# Fitting a minibinder to an arginine-rich surface

The surface covered by this binder was rich in arginines, whose positive tips can form salt bridges and whose long stems offer room for packing. An exposed tyrosine lay among them. The surface belonged to the target, a DUF1653 domain-containing protein from Sphingomonadales, and the binder was an 87-residue design with three helices.

Target sequence: MPLGTLHTVRGIIERRPGYRFFIAVHEGGEWELEPSRRLTRYLDYPVTIEGVRTGFNRLEVVRIKRDGEEWPPQQSWTRWFNRWRKKQLP

Starting binder: SLSEAEVDAMYDKLDDLVAEKAKKSDKGGKSETEQDVEGAENEMDAIEELIKKTKSPDSIAILEKEYKEAEKDLAEAEAKLAKEKAA

Modelled complex:
């Protein structure tokens, strides 16, 4: 699947049964997030994510930070793209 | 203790290993729940591999916690799959 649109979303990430993660948007609504162990470090606290749309109501997180903190320098579009490329079927 | 940057670097390595294992596991014809089980297995395998390559006790402690959570996640996915196959 080609890359979808990029979204900046602010909210609180919730974990749900079945290793599923959602971000409850501050303004209302929610997105399901592609699961990642990294997300477990960001639960239940206001965050900002930069995500690529991967389905109807799904985002894959490219960058994530807790509100009030700077973007982590190790999280970048290039690293995300390299991981995405490794997961693609040629 | 680990800085935020060191924690992020550890998760970058883990994400890389997960992506590597997902590539090797790609098989057509699987249901969504079968893919969820395989995904959970790939994550557990990646965590185990990263623990073996990690010397920092603080990093190992974080990874061991993640392993325990991944075991719970796998068990949940397997239970869901078993329920679907029994239906």

All structures and binding outcomes here came from computation rather than measurement. Each mutant was made from, and compared with, the best design so far, called the parent sequence. Residues belong to the binder unless identified as the target's.

## 1. Asp15Pro

Asp15, in helix 1, formed a salt bridge with target Arg38 and rested against target Arg83. The mutant was predicted to bind far worse. No reliable complex emerged, probably because proline both removed the charge and disrupted the helix's backbone hydrogen bonding.

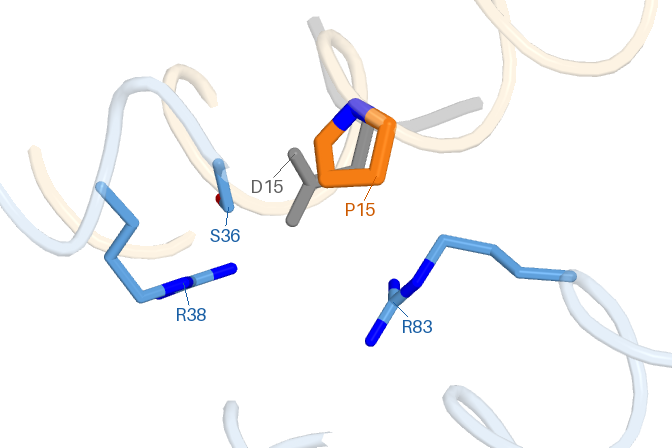
Asp15Pro laid onto the parent pose, with the old side chain gray, the new one orange, and target Ser36, Arg38 and Arg83 blue. In every panel, a dashed line is a polar contact in that particular model; some don't hold up in repeat predictions, and the text doesn't count them.

## 2. Leu14Ile/Glu69Arg/Ala70Lys

Leu14 in helix 1 packed against target Arg37. In helix 3, Glu69 paired with target Arg15, and Ala70 grazed target Arg37. This mutant was expected to be a weaker binder. Its placement was uncertain. New positive charges facing arginines may have been repelled, though no edit could be blamed individually.

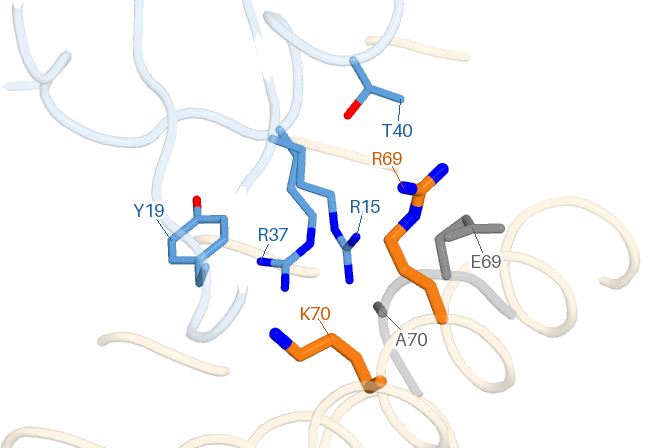
Glu69Arg/Ala70Lys with target Arg15, Tyr19, Arg37 and Thr40.

## 3. Ala70Asp

Ala70, at the fringe of target Arg37, was now changed alone. Predicted binding fell sharply, and no dependable pose was found. An acid might seem suited to this surface, but here it may have crowded the nearby Glu66 and Asp73, which already engaged that arginine.

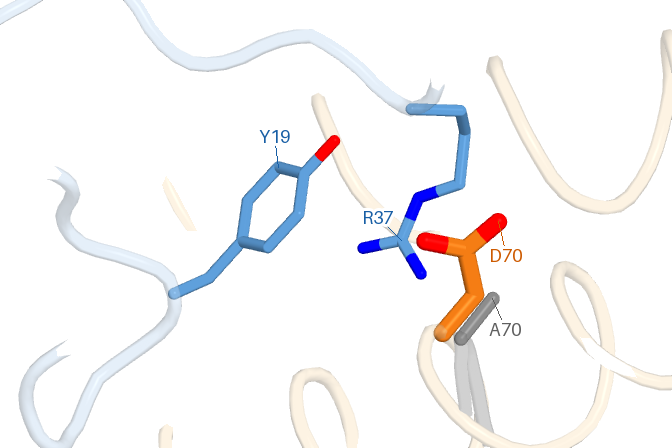
Ala70Asp laid onto the parent pose, with target Tyr19 and Arg37.

## 4. Asp15Glu

This edit lengthened the acid that touched target Arg38 and Arg83 by one carbon. The mutant was predicted to bind about as well as the parent sequence, which was retained. In a different pose, Glu15 hydrogen-bonded to target Tyr19 and the backbone of target Arg37, and packed against target Tyr19, Pro35 and Ser36. One set of contacts apparently compensated for the other.

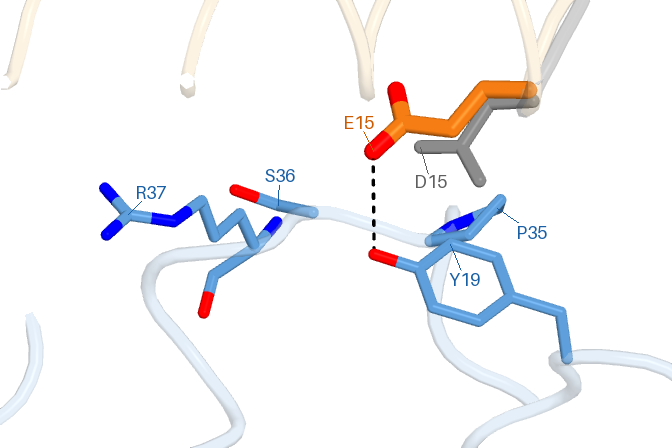
Asp15Glu with target Tyr19, Pro35, Ser36 and Arg37, the old binder laid onto the new pose.

## 5. Glu43Met

From helix 2, Glu43 made a salt bridge with target Arg37 and both packed against and hydrogen-bonded to target Tyr19. A much weaker binder was predicted. The mutant could not be placed with confidence. Methionine has similar reach but no charge, which suggested that the carboxylate mattered.

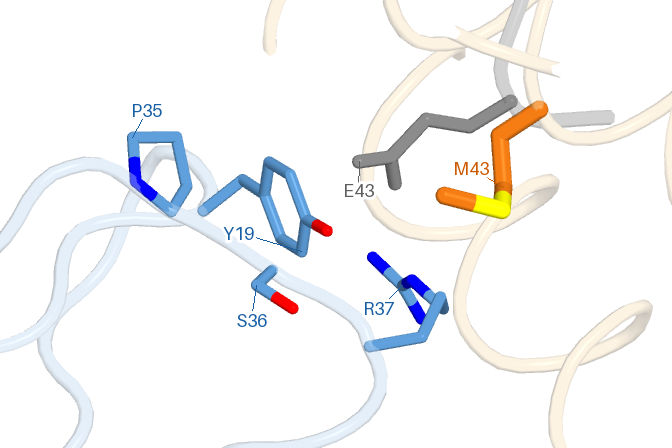
Glu43Met laid onto the parent pose, with target Tyr19, Pro35, Ser36 and Arg37.

## 6. Asp16Lys/Ala19Trp/Ala70Tyr

In helix 1, Asp16 paired with target Arg83 and Ala19 lay against it, while Ala70 in helix 3 brushed target Arg37. The combination was predicted to bind far worse. It gave no trustworthy pose. Charge reversal, added bulk or both could have been responsible.

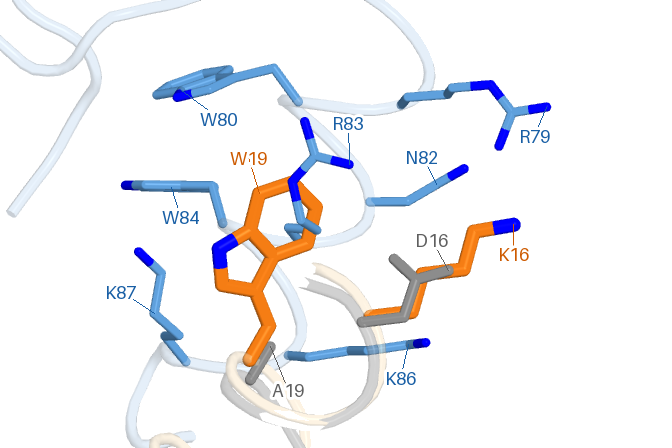
Asp16Lys/Ala19Trp laid onto the parent pose, with target Arg79, Trp80, Asn82, Arg83, Trp84, Lys86 and Lys87.

## 7. Ala40Ser

Ala40, in helix 2, had no consistent contact with the target. The mutant was expected to be a stronger binder and became the parent sequence.

Ser40 hydrogen-bonded to the backbone of target Gly18, and the pose shifted. Glu4 gained packing against target Arg41, while Asp8 gained a salt bridge to it and packing against target Arg38. In exchange, Asp8 left target Pro72, Tyr11 left target Arg41, and Asp15 lost its bridge to target Arg38. The small hydroxyl plausibly anchored the target's loop, though the rearrangement may also have contributed.

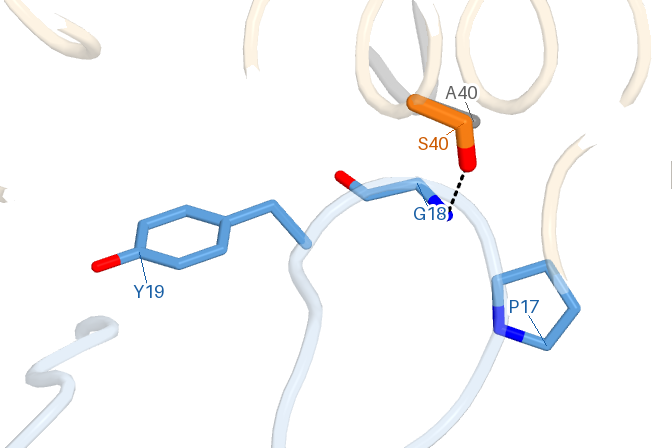
Ala40Ser with target Pro17, Gly18 and Tyr19, the old binder laid onto the new pose.

## 8. Asp8Tyr/Asp12Glu/Glu69Gln

In helix 1, Asp8 bridged target Arg38 and Arg41, while Asp12 paired with target Arg38 and touched target Arg83. Glu69 now only skimmed target Arg15. Binding was predicted to be far worse, with no reliable arrangement of the complex. Disturbing the acids around target Arg38 was a likely cause, although the edits were not separated.

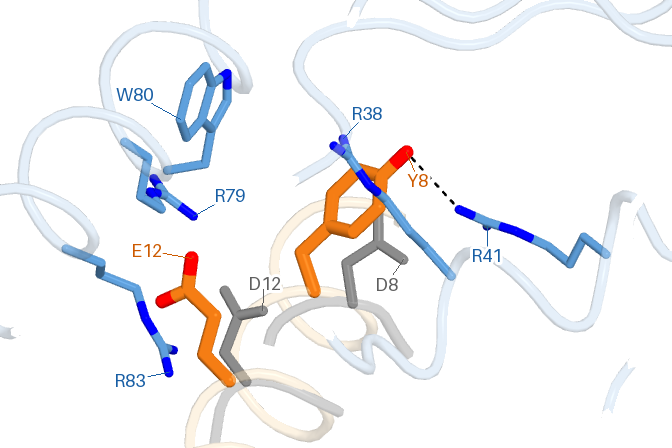
Asp8Tyr/Asp12Glu with target Arg38, Arg41, Arg79, Trp80 and Arg83.

## 9. Asp8Glu

Here Asp8, the partner of target Arg38 and Arg41, kept its charge and gained one carbon. The mutant was expected to be a much weaker binder. Its contacts could not be established, but charge alone was evidently insufficient. The shorter aspartate probably held its carboxylate where both arginines could reach it.

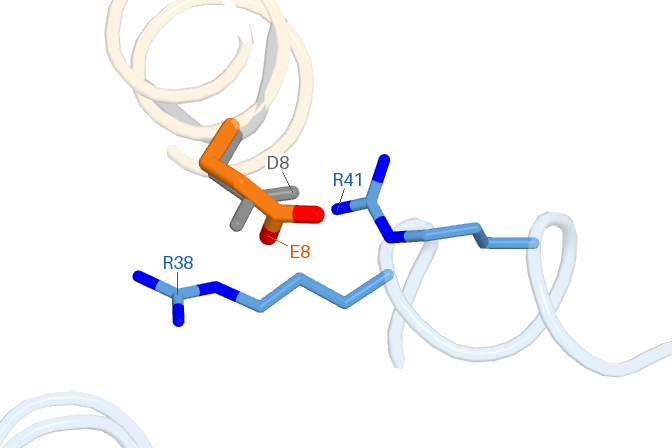
Asp8Glu laid onto the parent pose, with target Arg38 and Arg41.

## 10. Ala19Asp

Ala19 in helix 1 no longer made a lasting target contact. With aspartate there, the design was predicted to bind worse. Yet Asp19 paired with target Arg83 and touched target Lys87, Asp12 gained packing and a salt bridge with target Arg79, and Asp15 met target Arg83. These added contacts did not explain the decline.

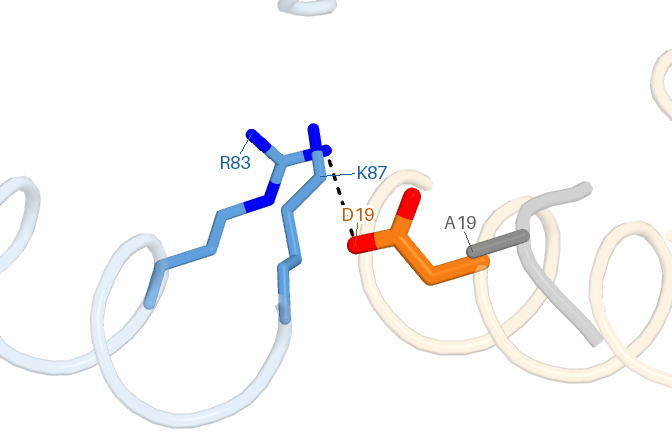
Ala19Asp with target Arg83 and Lys87.

## 11. Ala70Gly

This edit removed the methyl group of Ala70, which now lay at the edge of target Arg15. Predicted binding was essentially unchanged, and alanine stayed. Gly70 made the same marginal contact. Together with Ala70Asp, this suggested a position that contributed little directly but suited a small residue.

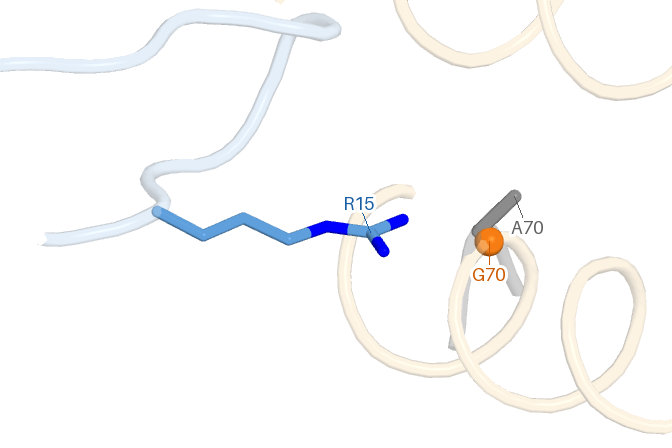
Ala70Gly with target Arg15.

## 12. Val18Trp

Val18, in helix 1, packed against target Tyr19. The mutant was predicted to bind far better, and Trp18 joined Ser40 in the parent sequence. Tryptophan touched the same tyrosine, so the gain involved no new partner. Its broad aromatic ring probably covered more of that loop residue than the short, branched valine could.

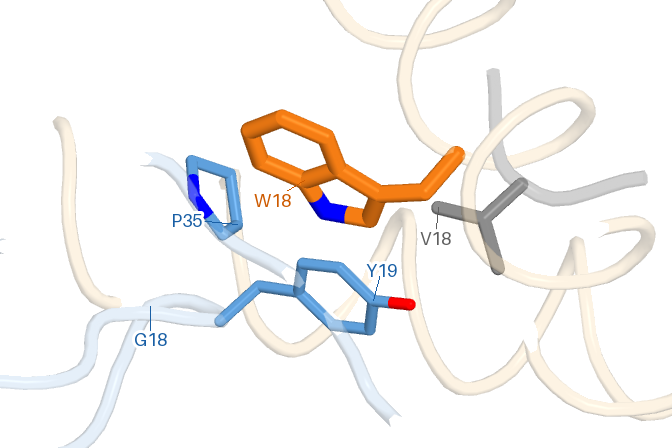
Val18Trp with target Gly18, Tyr19 and Pro35.

## 13. Leu14Ile

Leu14, lying against target Arg37, was exchanged for its isomer. The mutant was expected to be a comparable binder and was not carried forward. Ile14 kept the contact, and Glu66 gained packing against the same arginine. Either hydrophobic shape seemed adequate, pointing to the positive charges as the likelier problem in mutant 2.

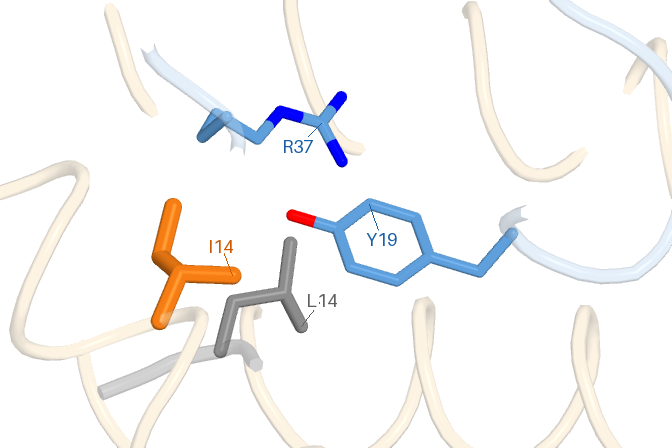
Leu14Ile with target Tyr19 and Arg37.

## 14. Glu4Tyr/Leu14Asp/Ser40Ala

Glu4, early in helix 1, packed and formed a salt bridge with target Arg41. Leu14 touched target Arg37, and Ser40 bonded to the backbone of target Gly18. Together, the edits were predicted to make binding far worse.

In a shifted pose, Tyr4 only grazed target Arg41, Asp14 had no stable partner, and Ala40 merely brushed target Tyr19. Asp8 lost its bridge to target Arg38, Asp15 its hydrogen bond to target Tyr19, and Glu32 its bridge to target Arg20. New packing, by Tyr11 against target Arg41 and Glu32 against target Pro17 and Gly18, apparently could not offset these combined losses.

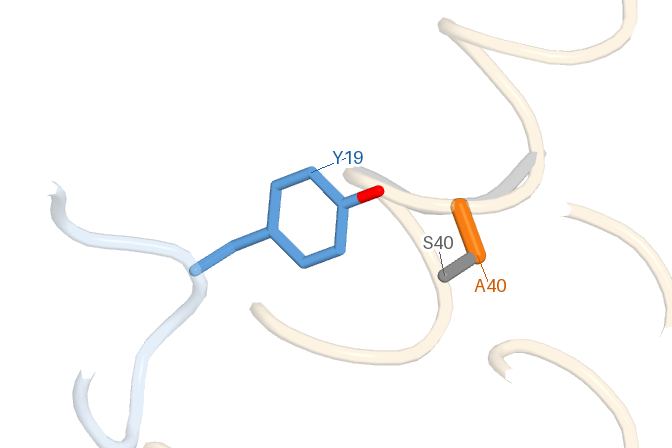
Ser40Ala with target Tyr19, the old binder laid onto the new pose.

## 15. Glu4Met/Ser59Ala/Glu69Asp

Glu4 held target Arg41 through packing and charge. In helix 3, Ser59 had no regular target contact and Glu69 scarcely reached target Arg15. The mutant was expected to be a stronger binder, and all three edits entered the parent sequence.

Met4 packed against target Arg41 without a salt bridge, Ala59 still lacked a partner, and Asp69 remained marginal. Methionine may have suited the arginine's stem, and alanine may have steadied its helix, but the contacts did not reveal which edit helped.

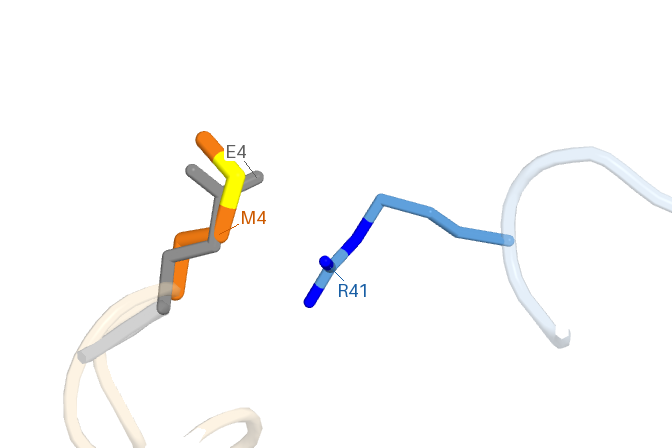
Glu4Met with target Arg41.

## 16. Asp8Val/Asp12Ser/Ala70Thr

Asp8 paired with target Arg38 and Arg41, Asp12 also paired with target Arg38, and Ala70 lightly touched target Arg15. The prediction was for much weaker binding. No convincing pose was obtained. Removing both acids probably left target Arg38 without its charge partners, though the larger residue at position 70 could also have hurt.

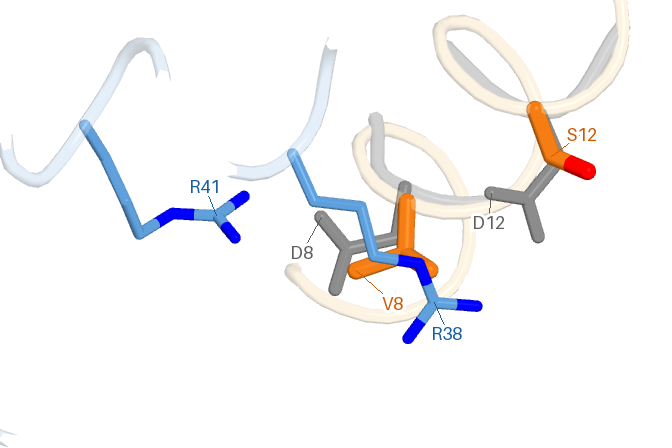
Asp8Val/Asp12Ser laid onto the parent pose, with target Arg38 and Arg41.

## 17. Glu43Met/Glu66Ile/Glu76Gln

Glu43 in helix 2 and Glu66 in helix 3 each bridged target Arg15 and Arg37. Glu43 also lay against target Tyr19, and Glu76, in helix 3, against target Pro17. This mutant was predicted to bind far worse, and its position on the target was unresolved. Loss of the salt-bridge network was a plausible cause, and Glu43Met alone had already been damaging in an earlier parent sequence.

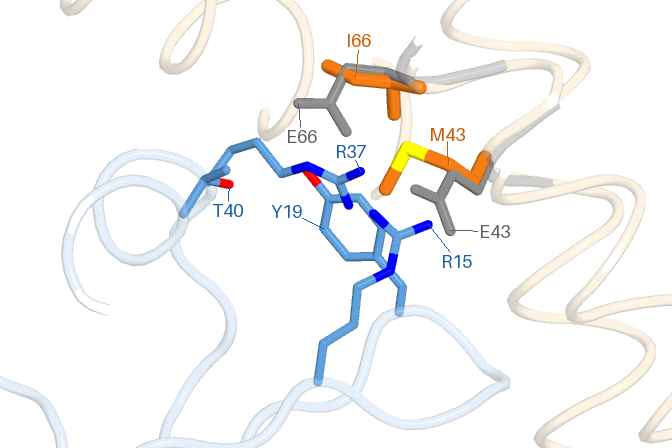
Glu43Met/Glu66Ile laid onto the parent pose, with target Arg15, Tyr19, Arg37 and Thr40.

## 18. Glu43Phe

An aromatic ring replaced the acid that contacted target Arg15, Tyr19 and Arg37. The result was expected to be a much weaker binder. No secure pose emerged. Phenylalanine could in principle pack against tyrosine but, like methionine, cannot form salt bridges, which this position seemed to require.

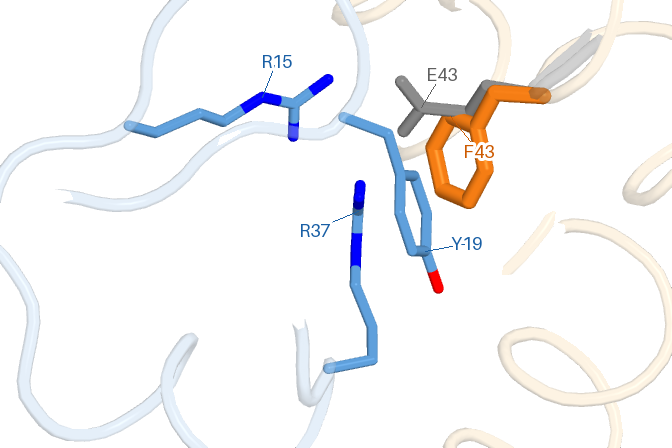
Glu43Phe laid onto the parent pose, with target Arg15, Tyr19 and Arg37.

## The final design and what the target wanted

The best design was mutant 15, carrying Glu4Met/Val18Trp/Ala40Ser/Ser59Ala/Glu69Asp relative to the start. It was predicted to bind far better than the starting binder, with a confidently modelled interface.

Final binder: SLSMAEVDAMYDKLDDLWAEKAKKSDKGGKSETEQDVEGSENEMDAIEELIKKTKSPDAIAILEKEYKDAEKDLAEAEAKLAKEKAA

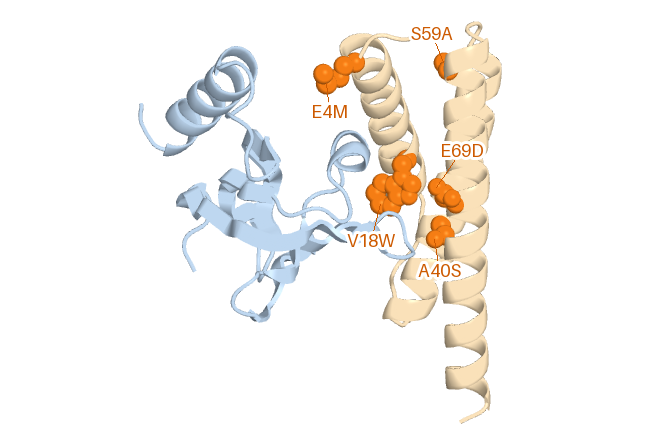
The final complex, with the target pale blue, the binder pale orange, and side chains that differ from the start as orange spheres.

The predictions favored precisely placed acids: aspartate at position 8 for target Arg38 and Arg41, and glutamate at 43 for target Arg15 and Arg37. Asp12, Glu66 and Asp73 extended these networks, and Glu32 and Asp36 paired with target Arg20, although none of these five was changed alone.

At the target's Gly18 and Tyr19 loop, the predictions favored a small hydrogen-bonding serine at position 40 and a large aromatic tryptophan at 18. Leucine or isoleucine at 14 served for packing against target Arg37, alongside Tyr11, and either acid served at 15. Methionine at 4 was compatible with packing against target Arg41.

The predictions argued against proline at 15, lengthening Asp8, replacing Glu43 with a hydrophobic residue and, less certainly, enlarging position 70 or facing the arginines with positive charges. Extra acids at 19 and 70 also weakened predicted binding, so even on this positive surface, negative charge was favored only in particular places.